Biochemist: The target is a HicB family protein: MKTFTFKAVVEKDDGKWVAYVAELRDKGGATWGDTREEAIRNLEEVIRLLLEDMEECGELNLFEEKLRKKGVKISLEPFISVTV
The starting nanobody, numbered sequentially, is: DVQLVESGGGSVQAGGSLRLSCAASGKIRRILVMGWFRQAPGKEREGVAAGDIRVGSTYYADSVKGRFTVSLDNAENTVYLQMNSLKPEDTALYYCAAEEEVGRRVLDPDNWDYWGQGTQVTVSS

Folding the sequences together gives this model.
């Protein structure tokens, strides 16, 4: 198992909360929620689904190299996404 | 390519209900969100409701909150709009839309790339 840690950006939009991860924005790493906390929880699930899909498609290693060049830490801990 | 086909439009009296459906087909694997927009005569297109198909979260315009419900059927690649307590000001051409990204302004029509042809809803007093 690998642990990815991302910074979440959370913004308010007309009484709802939109959250995204910059490193995954172009792959659909964004969603929303009724509260800030719900938006973050929903985003964590979205990111998990994206990373699982990348692993299934054999694309995760390339993504890991991209993150390593940006200084993002990758560990073999249980998967935990998104800290605000 | 993505095809969106709306159905369920019609005429009702104020206070009535209608349920719109939108079936998505084609290259839909990358679609993340689906939603409903509407355009009344002489007005600009406005967002009504949206859903994130991955996590099931919903988003509503204030003018329809509490009256309209969006729901998603991922098995059929279909989004629904249940419209209750309809008012004459809900009269519009209703469009289904789909998108491969989540915009910062969820109900902004400019953030949506795929569109149906629309289905007419007419609410008489």
């Amino acid at each position: 198992m690998k642990t990815f840690t991302f910074k979440a950006v959370v913004e308010k939009d007309d009484g709802k909360w939109v959250a995204y991860v910059a490193e995954l924005r172009d792959k659909g790493g964004a969603t929303w929620g009724d509260t800030r906390e719900e938006a973050i929880r929903n985003l964590e699930e979205v990111i998990r689904l994206l990373l699982e899909d990348m692993e299934e498609c054999g694309e995760l290693n390339l993504f890991e190299e991209k993150l390593r060049k940006k200084g993002v830490k990758i560990s073999l801990e249980p998967f935990i996404s998104v800290t605000v | 390519d993505v095809q969106l086909v709306e159905s369920g439009g019609g005429s009702v009296q104020a206070g009535g209900s209608l349920r719109l459906s939108c079936a998505a087909s084609g290259k839909i694997r990358r679609i993340l969100v689906m939603g409903w927009f509407r355009q009344a005569p002489g007005k600009e297109r406005e967002g009504v409701a949206a859903g994130d198909i991955r996590v099931g979260s919903t988003y509503y315009a204030d003018s329809v909150k509490g009256r309209f419900t969006v729901s998603l059927d991922n098995a059929e690649n279909t989004v629904y709009l249940q419209m209750n307590s309809l008012k004459p000001e809900d009269t519009a051409l209703y469009y289904c839309a789909a998108e491969e990204e989540v915009g910062r302004r969820v109900l902004d029509p400019d953030n949506w790339d795929y569109w149906g042809q629309g289905t007419q809803v007419t609410v008489s007093s």

Structural biologist: Every structure here, and every verdict on whether a mutation helps, harms or spares binding, comes from computation rather than measurement.

Biochemist: What happens with Arg54Gln and Tyr59Gln in the nanobody's CDR2?

Structural biologist: Predicted affinity decreases sharply, so the starting design stays. Arg54 hydrogen-bonds to the backbone of target Gly28 and Ala30, while Tyr59 bonds to target Asp13 and rests against Lys16 and Trp32. Glutamine may lack the reach of one and the flat surface of the other, but the variant cannot be placed reliably.

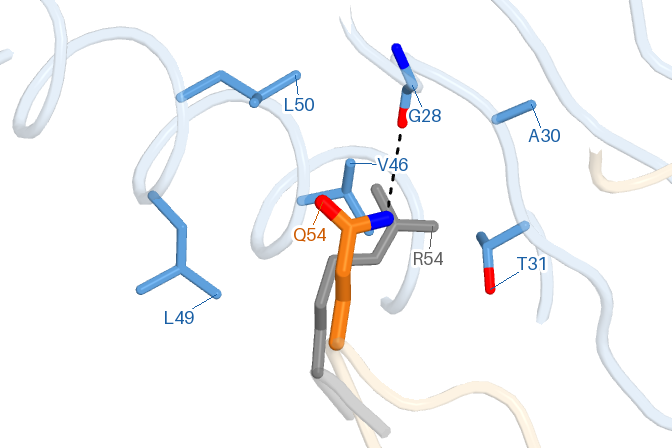
Arg54Gln near target Gly28, Ala30 and Val46, with the old side chain gray, the new one orange and target residues blue. Throughout, dashed lines are the polar contacts of just the one model drawn; the text goes by what most predictions agree on, which may be fewer bonds.

Biochemist: And Val33Asn in CDR1, with Val102Lys and Val106Gln in CDR3?

Structural biologist: They are predicted to be very damaging and are dropped. All these valines touch target Trp32. The new geometry is uncertain, but polar replacements probably make a poor cover for that aromatic ring.

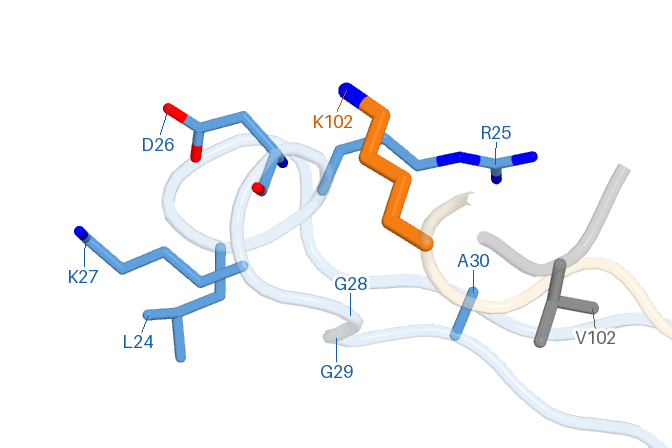
Val102Lys near target Arg25, Gly28 and Ala30, with the variant laid onto the earlier pose.

Biochemist: What about Ser57Pro, Tyr59Arg and Val106Leu?

Structural biologist: This variant is predicted to bind better and becomes the best design so far. Pro57 gives up serine's hydrogen bond to target Trp32 but lies against Trp32 and Asn42. Arg59 trades tyrosine's contacts for a salt bridge and hydrogen bond with target Asp14. Leu106 loses a backbone bond to target Asp13 but touches Lys16 as well as Trp32. No mutation can be credited alone.

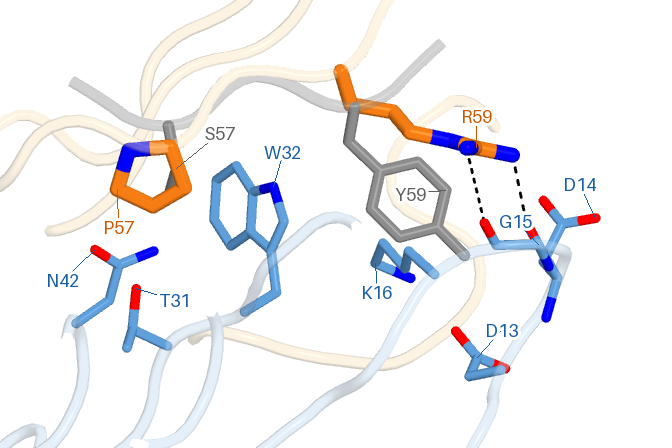
Tyr59Arg and Ser57Pro near target Asp14, Lys16, Trp32 and Asn42.

Biochemist: From there, Pro57Leu, Gly103Pro and Leu106Phe?

Structural biologist: The model finds this much less likely to bind, and it is discarded without a dependable structure. Larger residues at 57 and 106 may crowd target Trp32, and proline could distort CDR3 where Gly103 grazes target Lys16.

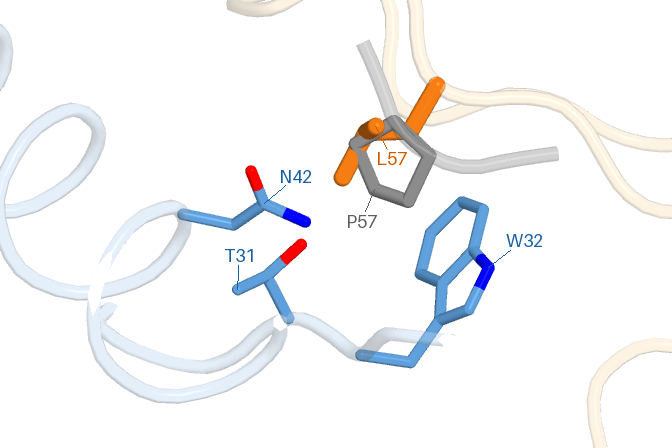
Pro57Leu near target Thr31, Trp32 and Asn42.

Biochemist: How do Gly51Leu and Val102Met fare?

Structural biologist: Predicted affinity decreases, so neither is kept. Position 51, in CDR2, remains at the fringe of target Trp32. Met102 still covers target Ala30, Thr31 and Trp32, but valine's backbone hydrogen bond to Arg25 is gone, perhaps because the longer side chain shifts the loop.

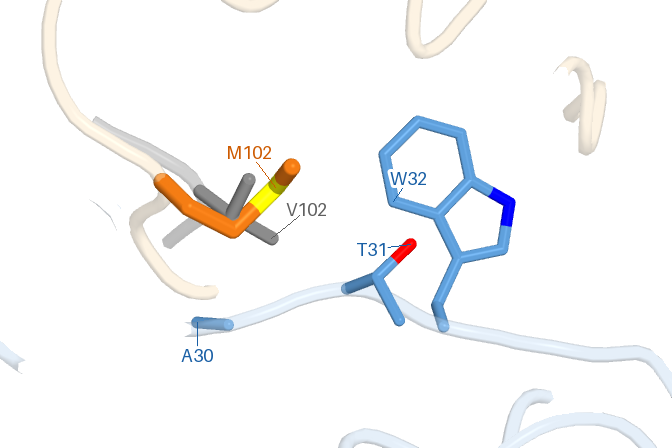
Val102Met near target Ala30, Thr31 and Trp32.

Biochemist: Next, Val33Ala with Arg104Pro?

Structural biologist: The pair is predicted to destabilize the complex severely and is rejected. Arg104, in CDR3, forms salt bridges with target Glu11 and Asp13, which proline cannot do, and alanine offers target Trp32 less surface than Val33. That is inference, since the variant's placement is unresolved.

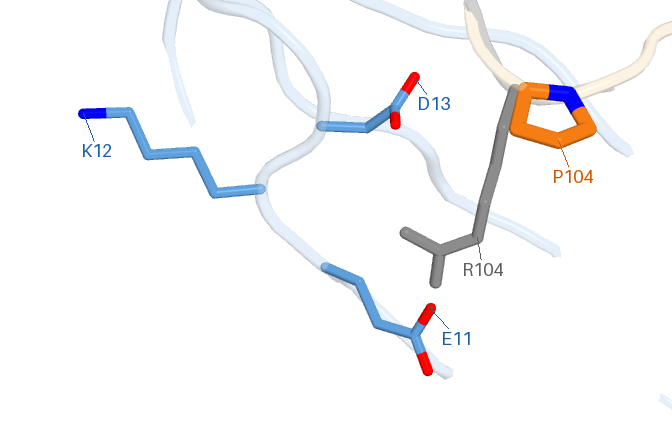
Arg104Pro near target Glu11, Lys12 and Asp13, with the variant laid onto the earlier pose.

Biochemist: And Pro57Leu, Val102Trp and Arg104Lys?

Structural biologist: They are predicted to bind far worse and go no further. With no trustworthy structure, I can only suggest that tryptophan overfills Val102's place beside target Ala30, or leucine crowds Pro57's beside Asn42. Lysine keeps Arg104's charge, though with less capacity for hydrogen bonding.

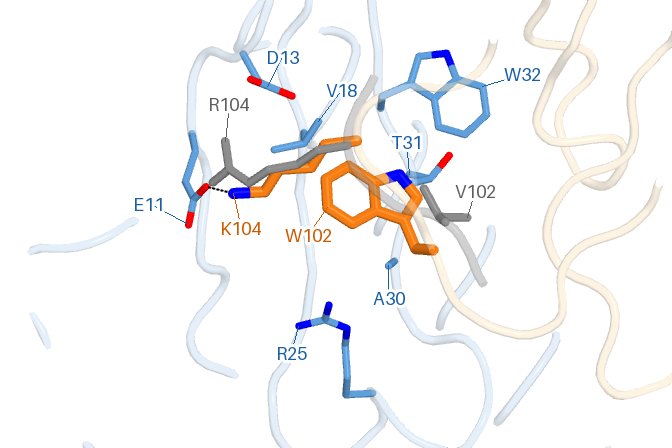
Val102Trp and Arg104Lys near target Glu11, Asp13, Ala30 and Trp32.

Biochemist: What does Pro57Ser with Arg59Val do?

Structural biologist: Predicted affinity increases, making this the best design so far. The restored Ser57 hydrogen-bonds to target Thr31, Asn42 and the Trp32 backbone, which proline's side chain cannot do. Val59 abandons the salt bridge to target Asp14 and leans on Lys16, so that bridge appears dispensable. Arg104 also gains a bond to the target Lys12 backbone.

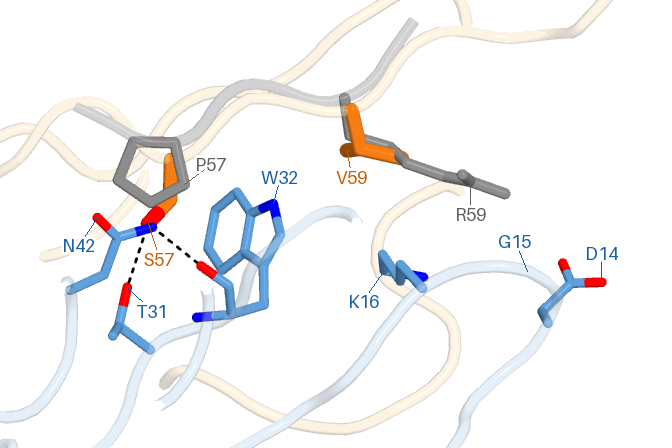
Pro57Ser and Arg59Val near target Asp14, Lys16, Thr31, Trp32 and Asn42.

Biochemist: Building on that, Val55Ala and Arg105Lys?

Structural biologist: These are predicted to be damaging and are left behind. Val55, in CDR2, sits against Glu45 and Val46 on a target helix, which alanine hardly reaches. Lys105 retains the backbone bond to target Asp13, though Arg104 loses its bond to Lys12. The lost nonpolar contact is a plausible cause.

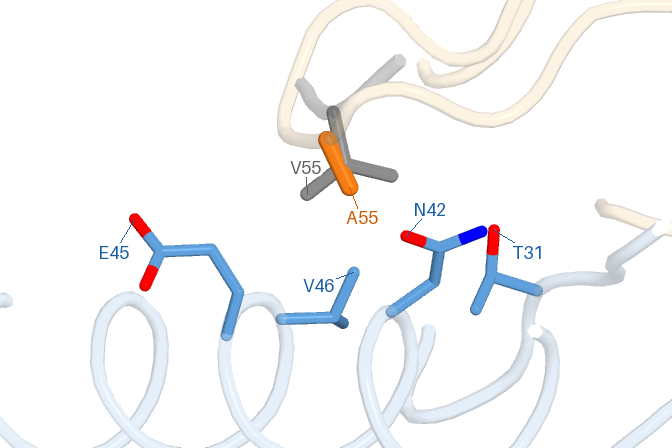
Val55Ala near target Asn42, Glu45 and Val46.

Biochemist: What about Ala50Ser, Asp52Glu and Val59Asp, all in CDR2?

Structural biologist: The variant is predicted to bind worse and is not kept. Glu52 loses aspartate's hydrogen bond to target Thr31, as does Ser57, suggesting that the extra length upsets this polar cluster. Position 50 stays marginal, and Asp59 touches target Lys16 without forming a salt bridge.

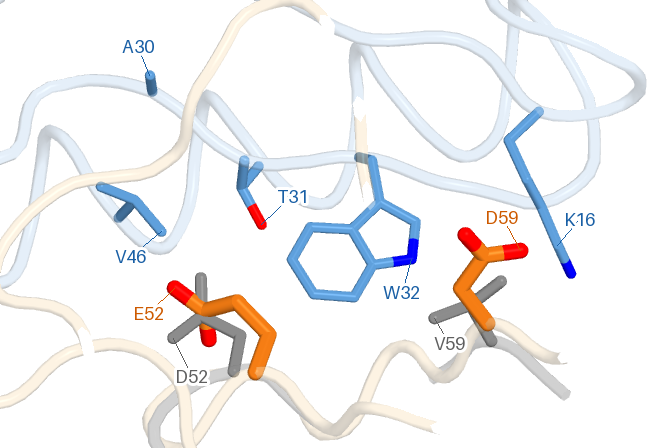
Asp52Glu and Val59Asp near target Lys16, Thr31 and Trp32.

Biochemist: And Gly51Pro, Thr58Ser and Leu106Val?

Structural biologist: Predicted affinity decreases steeply, and all are dropped. No convincing arrangement emerges. Thr58 bonds through its backbone to target Trp32, and proline at 51 might bend CDR2 out of register. Valine at 106 was compatible with the starting interface, so it is a weaker suspect.

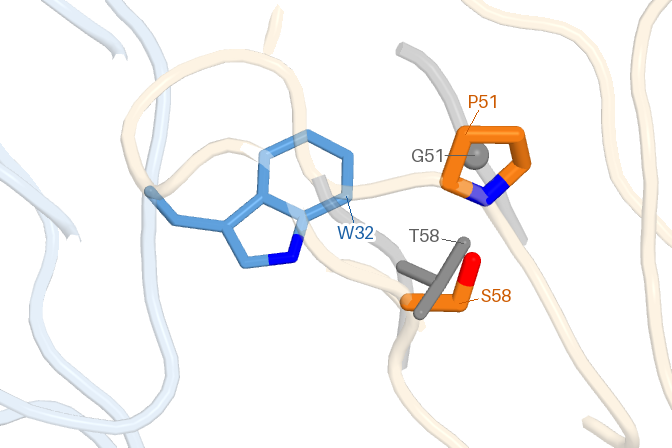
Thr58Ser and Gly51Pro near target Trp32, with the variant laid onto the earlier pose.

Biochemist: How about Ser57Asn, Arg105Val and Leu106Val?

Structural biologist: By the model, this is less likely to bind, so it is set aside. Asn57 keeps serine's hydrogen bonds to target Thr31 and Trp32 but loses the one to Asn42. Val106 still touches Trp32. Val105 loses the backbone bond to target Asp13, and Arg104 its bond to Lys12, so CDR3's hold may loosen.

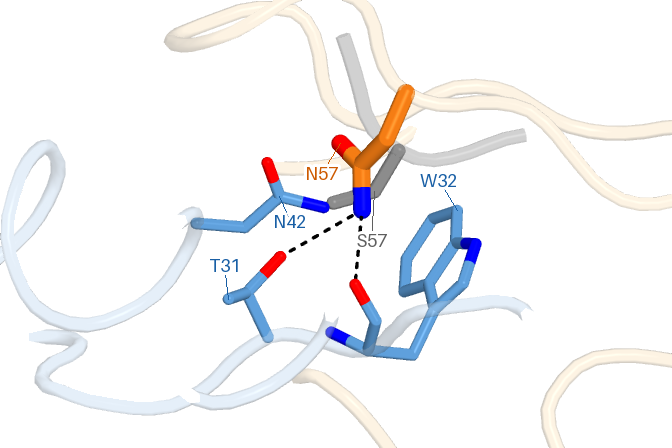
Ser57Asn near target Thr31, Trp32 and Asn42.

Biochemist: What follows from Arg54Tyr and Val59Met?

Structural biologist: They are predicted to destabilize the complex greatly and are discarded. The geometry is unclear, but tyrosine is unlikely to reproduce arginine's bonds to the backbone of target Gly28 and Ala30. Methionine's effect beside target Lys16 cannot be separated out.

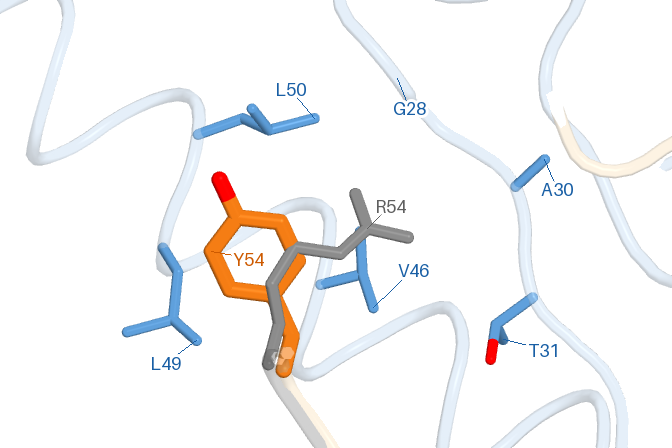
Arg54Tyr near target Gly28, Ala30 and Val46.

Biochemist: And Leu32Phe in CDR1, with Ser57Asp?

Structural biologist: This pair is predicted to bind much worse and is rejected. The nanobody's Phe32 touches target Gly28 just as leucine does. Asp57 bonds to target Trp32 and Gly33, but loses serine's bonds to Thr31 and Asn42 and brings negative charge close to Asp34 and Glu38. Repulsion is a likely contributor.

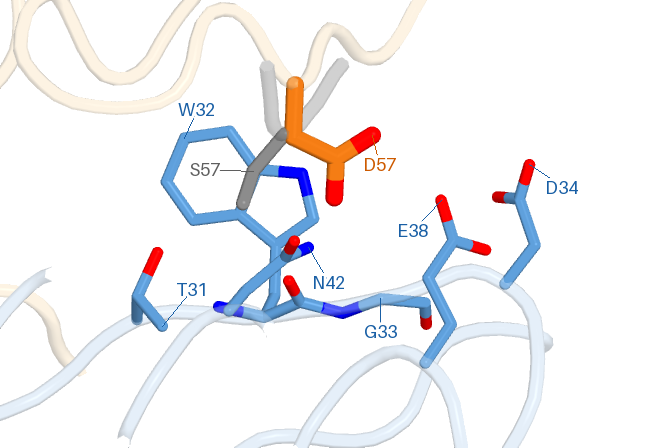
Ser57Asp near target Trp32, Gly33, Asp34 and Glu38.

Biochemist: What about Arg54Gln with Val102Gln?

Structural biologist: Predicted affinity decreases drastically, so neither stays. Lacking a credible structure, I infer that shortening residue 54 sacrifices its bonds to the target backbone, while a longer, polar residue 102 fits poorly against target Ala30, Thr31 and Trp32.

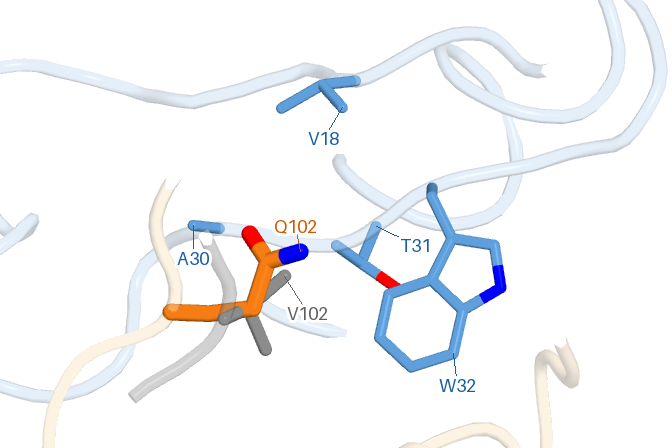
Val102Gln near target Val18, Ala30, Thr31 and Trp32.

Biochemist: And Arg54Gly with Ser57Tyr?

Structural biologist: They are predicted to be highly damaging and are dropped, with the docking left uncertain. Glycine removes the side chain that reaches target Gly28, Ala30 and Val46, and tyrosine is probably too bulky for serine's niche between Thr31 and Asn42.

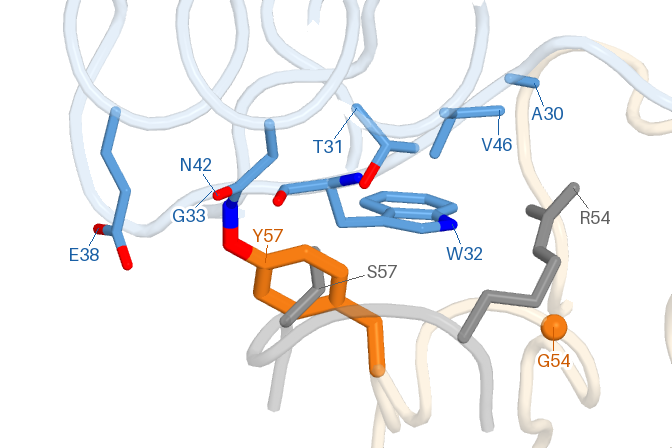
Ser57Tyr and Arg54Gly near target Ala30, Thr31, Trp32, Asn42 and Val46.

Biochemist: How do Thr58Val and Arg105Gly turn out?

Structural biologist: The variant is predicted to bind worse and is not adopted. Gly105 preserves the backbone bond to target Asp13, but Val58 loses threonine's backbone bond to Trp32. Valine is nearly the same shape, so threonine's hydroxyl may help position this stretch.

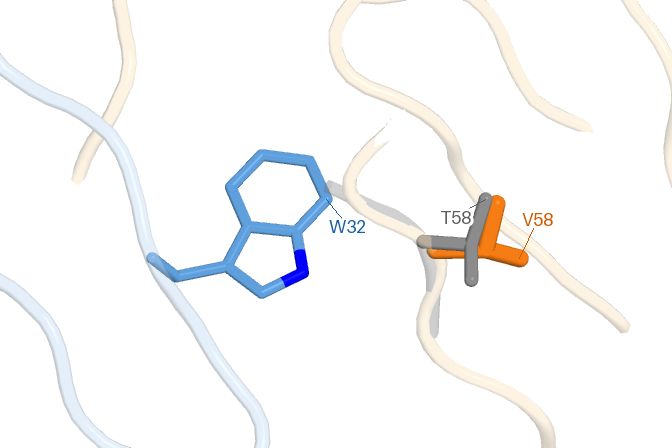
Thr58Val near target Trp32.

Biochemist: And Val33Ile with Thr58Ile?

Structural biologist: The model rates this far less likely to bind, so it is discarded. Ile33 still touches target Trp32, but Ile58 loses the backbone bond to it, and Ser57 loses its bonds to target Thr31 and Asn42. Added bulk may displace CDR2.

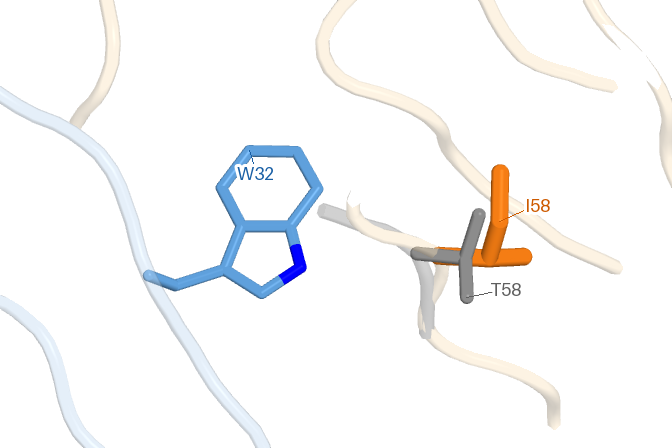
Thr58Ile near target Trp32.

Biochemist: Which design comes out best overall?

Structural biologist: The one from round eight, which differs from the start by Tyr59Val and Val106Leu. It is predicted to bind far better than the starting nanobody, with a confidently modelled interface.
Its sequence is: DVQLVESGGGSVQAGGSLRLSCAASGKIRRILVMGWFRQAPGKEREGVAAGDIRVGSTVYADSVKGRFTVSLDNAENTVYLQMNSLKPEDTALYYCAAEEEVGRRLLDPDNWDYWGQGTQVTVSS

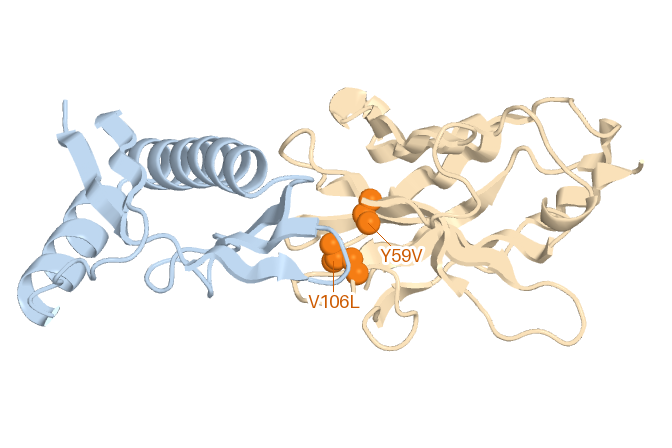
The final complex, with the target pale blue, the nanobody pale orange and side chains that differ from the start as orange spheres.

Biochemist: So what does this target want from a binder?

Structural biologist: The predictions favor moderately sized nonpolar side chains around target Trp32, supplied by the nanobody's Val33, Val102 and Leu106, with Val55 against the target helix and Val59 against Lys16. They favor short polar residues, Asp52 and Ser57, at target Thr31, and Thr58 with its backbone bonded to Trp32. Arginine suits position 54, reaching the target backbone at Gly28 and Ala30, and position 104, pairing with Glu11 and Asp13.

They disfavor bulk or negative charge at 57, longer residues at 52 and 102, shrinking 55, and replacing Arg54, Thr58 or Arg104. Because every round combines mutations, each of these preferences remains an inference.